# Substitutions in a minibinder against a Streptomyces VOC family protein

The target was a VOC family protein from Streptomyces.

Target sequence: MTLLKTYARLWTDDLDRTLPLLEELTGEQPHLRLAFEEIALAAIGDFLVIAGPAEERARYGHASATVVVDDLAALQATLRSAGATITTPETGGPTGRYLYARHVGGAEIEYVEWTPDLVRRIIRP

Starting minibinder sequence: SRRRGPPIDPRDLAIAKSALAEMIAFVSKHAKGGAGTRPFKVFADTLESEKSDDDQKEAAIILFANLLDYYIKNKPQKFRDAARKQRARLQ

This is the structural model for those sequences.
Amino acid sequence: MTLLKTYARLWTDDLDRTLPLLEELTGEQPHLRLAFEEIALAAIGDFLVIAGPAEERARYGHASATVVVDDLAALQATLRSAGATITTPETGGPTGRYLYARHVGGAEIEYVEWTPDLVRRIIRP
Amino acid sequence: SRRRGPPIDPRDLAIAKSALAEMIAFVSKHAKGGAGTRPFKVFADTLESEKSDDDQKEAAIILFANLLDYYIKNKPQKFRDAARKQRARLQ
Repeated sequence: MTLLKTYARLWTDDLDRTLPLLEELTGEQPHLRLAFEEIALAAIGDFLVIAGPAEERARYGHASATVVVDDLAALQATLRSAGATITTPETGGPTGRYLYARHVGGAEIEYVEWTPDLVRRIIRP
Repeated sequence: SRRRGPPIDPRDLAIAKSALAEMIAFVSKHAKGGAGTRPFKVFADTLESEKSDDDQKEAAIILFANLLDYYIKNKPQKFRDAARKQRARLQ
């Protein structure tokens, strides 16, 4: 079981207000863009930008990071053994399967296992 | 250090654009108020934008296929049938 990529989460009312500076700082363009309900998402460098109306994006404010893993089941077992709480059980999402866990100490993180083709396109060396 | 995947196949790109357009039209017609079109439109915009590189376009096609798989598994029969039709074109 390997952690493949860690994204720091950023929240904004509008991707267009946030992406230009991140493009300058990282020297990159977003490598993923998608939408879900009233939320637009963009992944750029090590940032995951969550855009939408304040009420809608607040639903994602409890988790500080999104971490891509190669084996979500093994990750979950490790988290449970370490005393973490699964706050959202494993379910399907746009990039693959995900869960939320609250670590000992209170930090909440989204863990996601991307589909193999998405891993190959985005994370390959 | 710049990442570069293989160039996108123009035939695959054209098929994906067509499949997206058909799903957008279908969802616009059969969902109340066109609910659910926005995720497909984001992918369509990515494929049509001159600012998108081939890696971004390939990622959008993968995400589109994943959304179609979600529809096939979770939506009412009419939407599943529409999604199945388009999904078959993407391989």

Nothing was tested at the bench: all structures and effects on binding were computed.

## G5D+E58L+N66I

G5D+E58L+N66I was predicted to diminish binding greatly relative to the start, which remained the working design. In binder helix 3, Glu58 had formed a salt bridge with target Arg121, and Asn66 a hydrogen bond to the target's Pro94 backbone; loop residue Gly5 had only grazed target Arg124. Leucine and isoleucine side chains cannot make those polar bonds, but no reliable complex was obtained and no single substitution could be blamed.

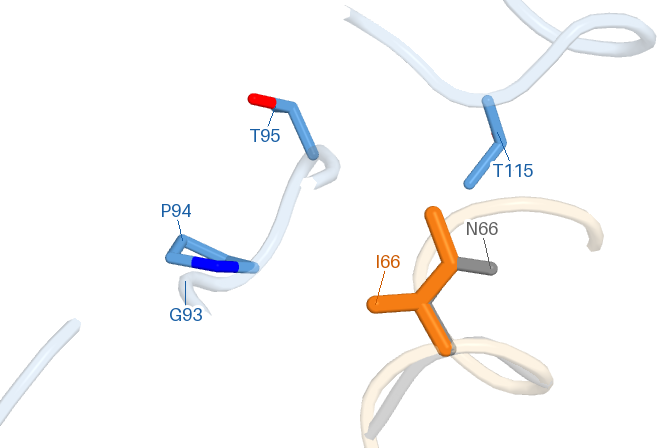
N66I overlaid on the earlier pose near target Gly93, Pro94, Thr95 and Thr115, with the old side chain gray, the new one orange and target residues blue. The close-ups each come from a single predicted structure, whose polar contacts are dashed; the text counts only contacts that most of the models share.

## D12K

D12K ranked higher and became the working design. Neither aspartate nor lysine at this helix 1 position kept hold of the target, although binder Arg38 gained a hydrogen bond to the backbone of target Glu38. The charge reversal may therefore have acted indirectly.

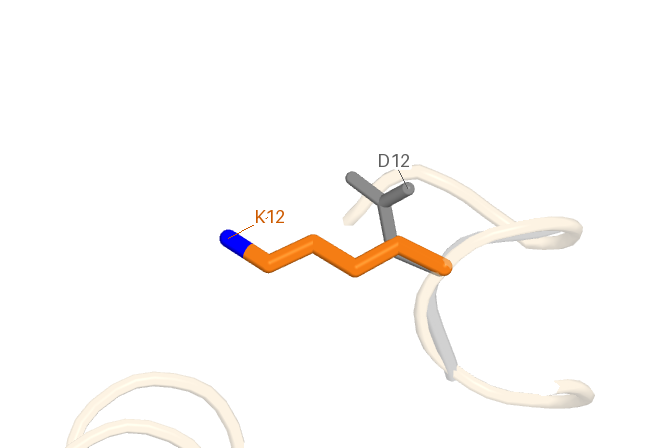
D12K, with no target residue near enough to be drawn.

## E58V

Predicted binding was essentially unchanged by E58V, which was not kept. In the working design, Glu58 lay against target Arg121 without a salt bridge, and valine did likewise. Elsewhere, the binder's Pro6 backbone gained a hydrogen bond to that arginine, perhaps offsetting packing lost by binder Ile62 and Leu63.

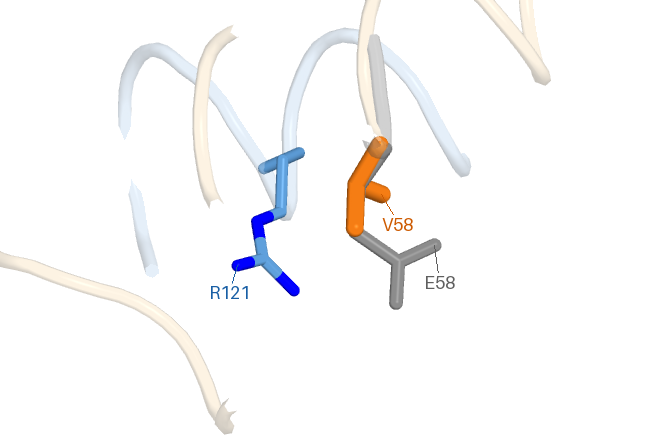
E58V beside target Arg121.

## R38I+F43E+K51L

The R38I+F43E+K51L design ranked far lower and was dropped. It could not be placed reliably on the target. In binder helix 2, Arg38 had touched target Ala35 and bonded to the Glu38 backbone, while Phe43 had rested on target Leu34; loop residue Lys51 was peripheral. Removing a hydrogen bond donor and putting a charge against leucine were both plausible causes.

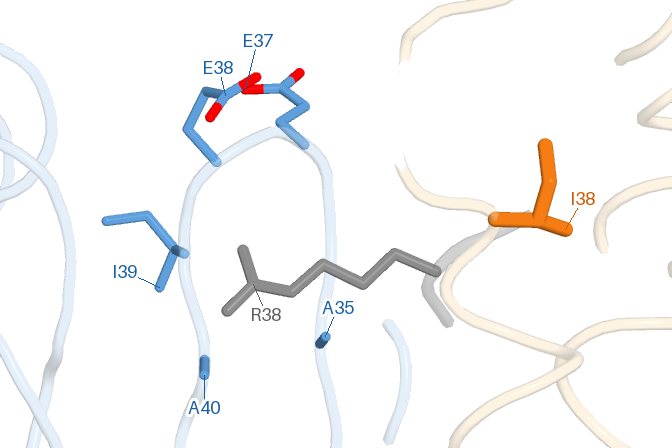
R38I overlaid on the earlier pose near target Ala35, Glu37, Glu38 and Ile39.

## Q56D

With Q56D, predicted binding was weaker, so glutamine stayed. Gln56, in binder helix 3, had hydrogen-bonded to the backbone of target Pro30, whereas aspartate only brushed Pro30 and His31. The shorter, charged side chain cannot donate to a backbone carbonyl, which probably explained the decline. Binder Arg38 also lost its bond to target Glu38.

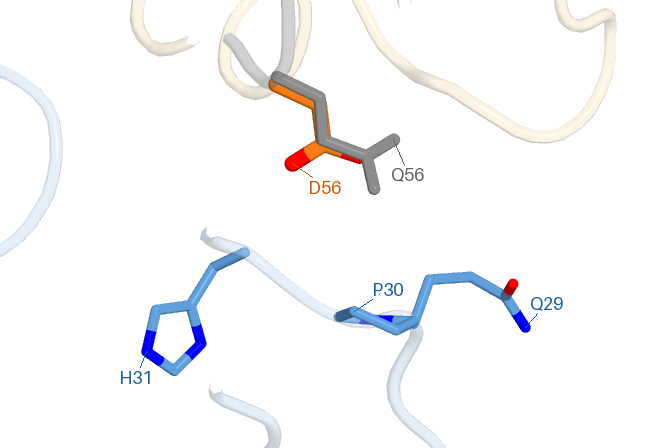
Q56D near target Gln29, Pro30 and His31.

## R3V

R3V left the ranking about level and was not adopted. Arg3, in the binder's N-terminal loop, had leaned on target Pro125, while valine made no lasting contact. This meeting of two chain ends apparently contributed little.

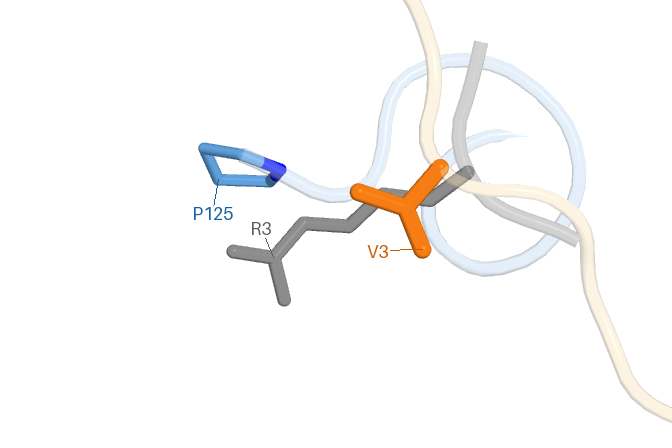
R3V near target Pro125.

## L63A

L63A was predicted to boost binding and was carried forward. Leucine in helix 3 had contacted target Leu32, Leu34 and Thr95; alanine met target Pro94 instead. Binder Asn66 also gained packing against Pro94, and binder Arg38 added contact with target Glu38 and a hydrogen bond to the Ile39 backbone. In this setting, the smaller side chain may have let the binder settle differently against the target's loops.

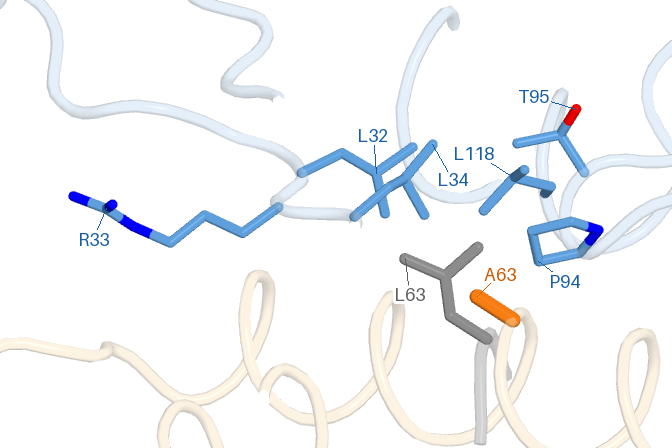
L63A among target Leu32, Leu34, Pro94, Thr95 and Leu118.

## P39E+Q56D+K85E

P39E+Q56D+K85E was predicted to bind much more weakly and was set aside. No dependable bound arrangement emerged. Binder Pro39 had sat against target Ala35 and binder Gln56 had bonded to target Pro30, while Lys85 in helix 4 had no stable contact. Q56D had been unfavorable alone and probably contributed, but the larger drop could not be apportioned.

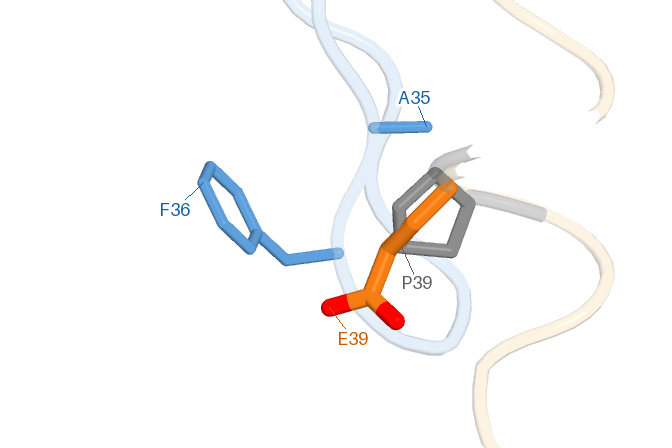
P39E overlaid on the earlier pose beside target Ala35 and Phe36.

## A59V

A59V made no appreciable difference to predicted binding and was not retained. Alanine in helix 3 had touched target Ile122, and valine reached Leu32 as well. The extra hydrophobic contact may have been cancelled by binder Arg38 losing target Ala35 and Ile39. Meanwhile, the salt bridge to target Arg121 passed from binder Asp55 to Glu58.

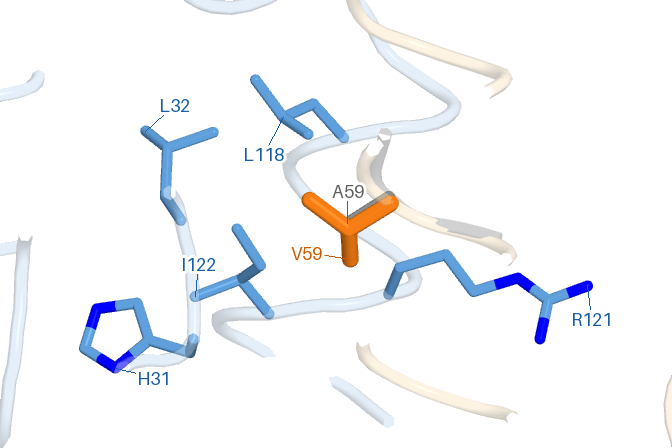
A59V near target Leu32, Arg121 and Ile122.

## I62A

Predicted binding was far weaker with I62A, and isoleucine was kept. From helix 3, Ile62 had spanned Asp117, Leu118 and Arg121 on a target helix, but alanine reached only Leu118. Binder Arg38 also lost its backbone bonds to target Glu37 and Ile39, suggesting that the bulky side chain helped seat the whole binder.

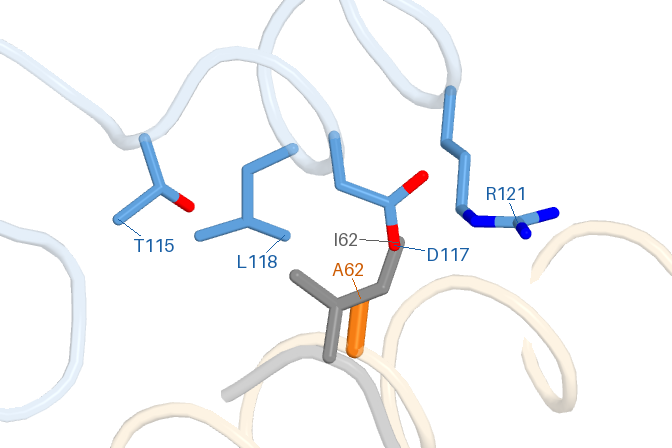
I62A facing target Thr115, Asp117, Leu118 and Arg121.

## F43H+A59I+Q86M

F43H+A59I+Q86M ranked alongside the working design and did not replace it. Histidine largely gave up the contact of Phe43 with target Leu34, whereas Ile59 extended beyond target Ile122 to His31, Leu32 and Arg121. Position 86 in helix 4 stayed out of steady contact. Binder Tyr70 picked up target Gly93 and Pro94 as binder Ala63 and Asn66 released Pro94, so gains and losses may have balanced.

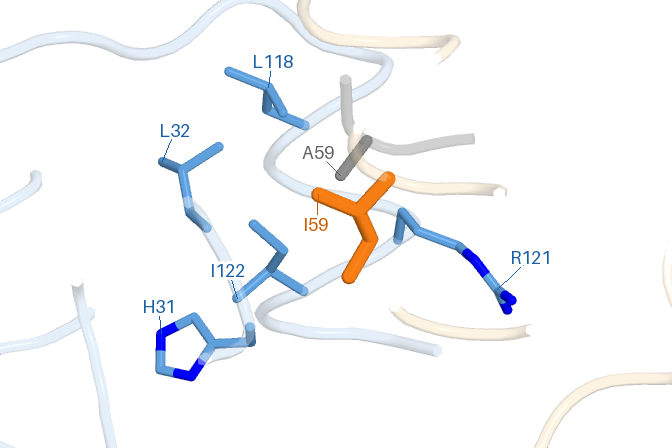
A59I among target His31, Leu32, Arg121 and Ile122.

## D55P

D55P was predicted to diminish binding sharply and was discarded. Asp55 in helix 3 had formed a salt bridge with target Arg121, which proline scarcely reached, and binder Arg38 lost target Ala35 and Ile39. The missing charge, proline's constraint on the backbone, or both could have been responsible.

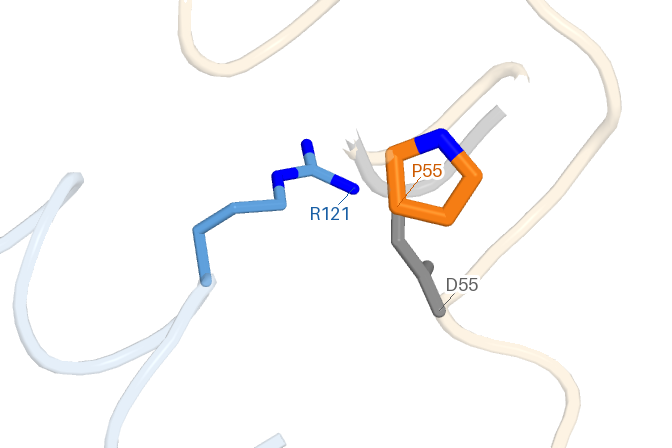
D55P beside target Arg121.

## Q56E

Q56E ranked far lower and was not taken forward. The design had no trustworthy placement on the target. Glutamate matches glutamine in length but lacks the amide donor for the backbone of target Pro30. Together with Q56D, this suggested that the site needed a donor or tolerated negative charge poorly.

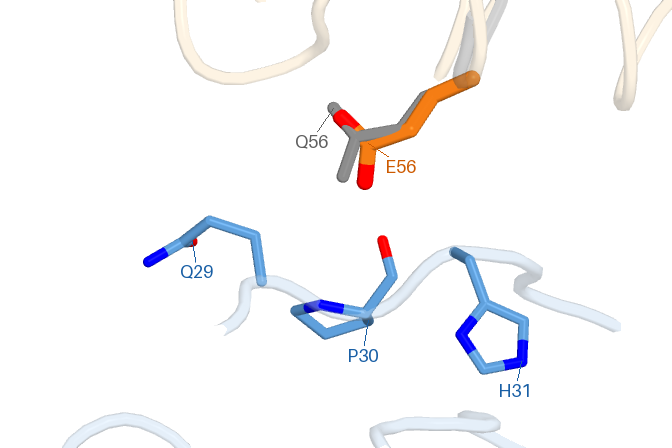
Q56E overlaid on the earlier pose near target Gln29, Pro30 and His31.

## A63I

The A63I design was predicted to bind far more weakly, so alanine remained. Isoleucine kept contact with target Pro94 and added Leu32, Leu34 and Leu118, yet binder Arg38 lost its bonds to the target's Glu37 and Ile39 backbone. The β-branched side chain may have fitted awkwardly, shifting the binder despite the added packing.

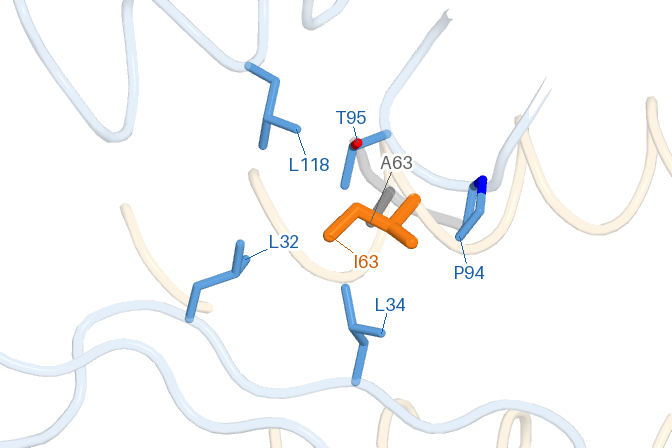
A63I among target Leu32, Leu34, Pro94 and Leu118.

## P39E+A59V+A63L

Predicted binding was stronger with P39E+A59V+A63L, which became the working design. Glu39 in helix 2 preserved proline's contact with target Ala35, adding Phe36 and a hydrogen bond to the Glu37 backbone. Val59 reached target Leu32 and Arg121 besides Ile122, and the restored Leu63 exchanged target Pro94 for Leu32, Leu34, Thr95 and Leu118.

Binder Leu67 also met target Phe36, and binder Glu58 formed a salt bridge with target Arg121. Since A59V alone had been neutral and leucine had earlier ranked below alanine, either Glu39 or the combination may have supplied the gain.

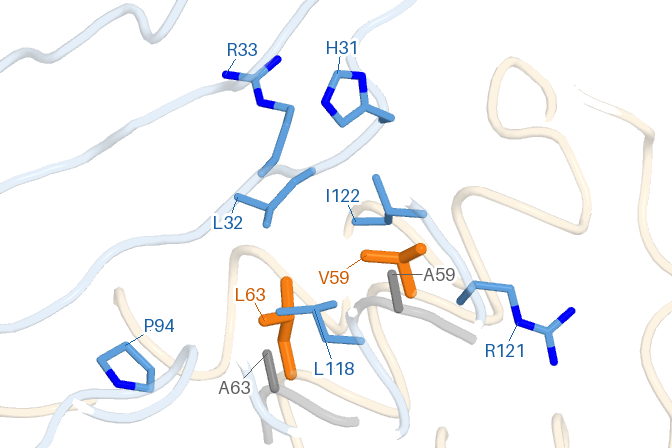
A59V+A63L near target Leu32, Pro94, Leu118, Arg121 and Ile122.

## G36P

G36P had little effect on the ranking and was left out. Neither residue at this binder loop position held a contact with the target. Binder Ala35 gained packing against target Glu37, and binder Arg38 a salt bridge with target Glu38, without evident benefit.

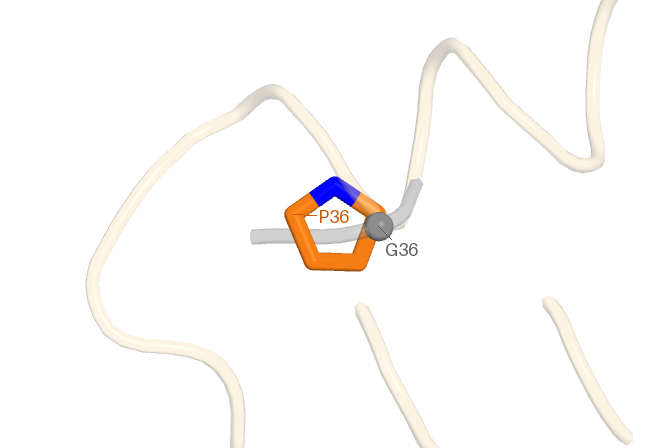
G36P, with no target residue within drawing distance.

## V42N

Predicted binding held steady with V42N, and the working design was unchanged. Val42 in helix 2 had covered Arg33 and Leu34 on a target strand; asparagine retained only Leu34, and binder Leu63 lost target Leu32. The position seemed to tolerate a polar residue of similar size.

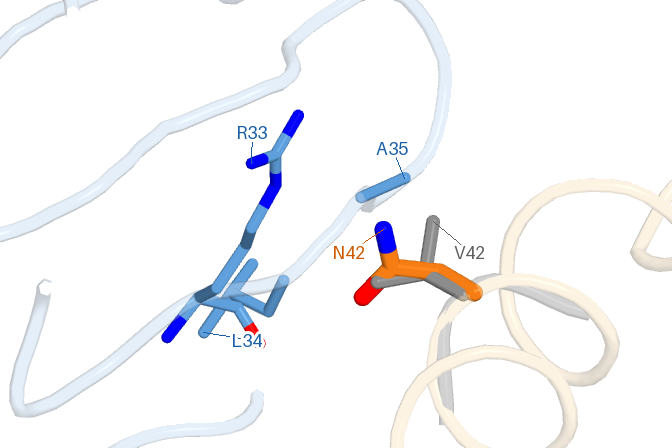
V42N against target Arg33, Leu34 and Ala35.

## K29M+V42N+Q56D

K29M+V42N+Q56D ranked lower and was rejected. Position 29 in helix 1 had no persistent contact before or after, Asn42 merely skimmed the strand that valine had covered, and Asp56 lacked glutamine's bond to target Pro30. A new hydrogen bond from binder Tyr70 to target Glu37 did not compensate. The single substitutions pointed to Q56D as the likeliest cause, although K29M was never examined alone.

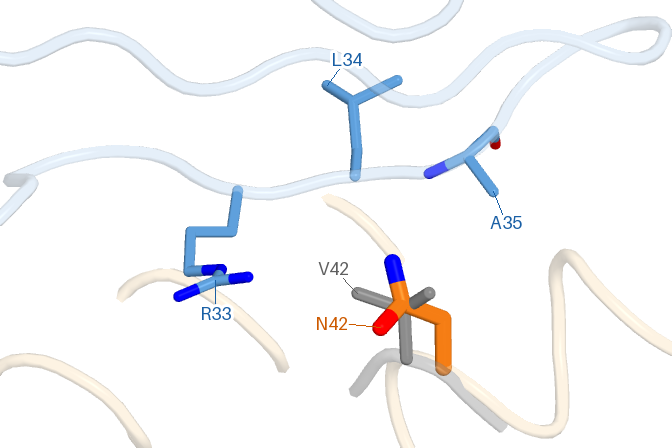
V42N in the combined design, near target Arg33, Leu34 and Ala35.

## D12K+P39E+A59V and the target's preferences

The best design came from the P39E+A59V+A63L step and ranked far higher than the start. With Leu63 restored, its net substitutions were D12K+P39E+A59V.

Final sequence: SRRRGPPIDPRKLAIAKSALAEMIAFVSKHAKGGAGTREFKVFADTLESEKSDDDQKEVAIILFANLLDYYIKNKPQKFRDAARKQRARLQ

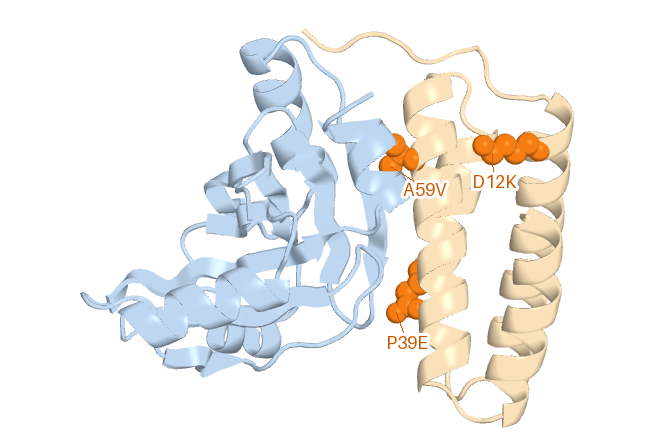
The final complex, with the target pale blue, the binder pale orange and the D12K+P39E+A59V side chains as orange spheres.

The predictions favored a hydrophobic center bordered by hydrogen bonds to the target's backbone. Binder Val59, Ile62 and Leu63 together covered target Leu32, Leu34, Leu118 and Ile122, with bulk at position 62 appearing especially important. Around them, binder Gln56 bonded to target Pro30, Arg38 to target Glu37 and Ile39, Glu39 to target Glu37, and Asn66 to target Pro94. Of these polar residues, only Gln56 was varied alone, and its neutral amide was preferred.

Higher-ranking designs often offered target Arg121 an acidic partner at binder position 55 or 58, and lysine was favored over aspartate at 12 for unclear reasons. Position 63 suited alanine or leucine depending on the accompanying substitutions, while positions 3, 36, 42 and 58 tolerated the single changes tried. The predictions argued against acidic residues at 56, proline at 55, alanine at 62 and isoleucine at 63, and did not reward extra packing that came at the expense of the backbone bonds made by binder Arg38.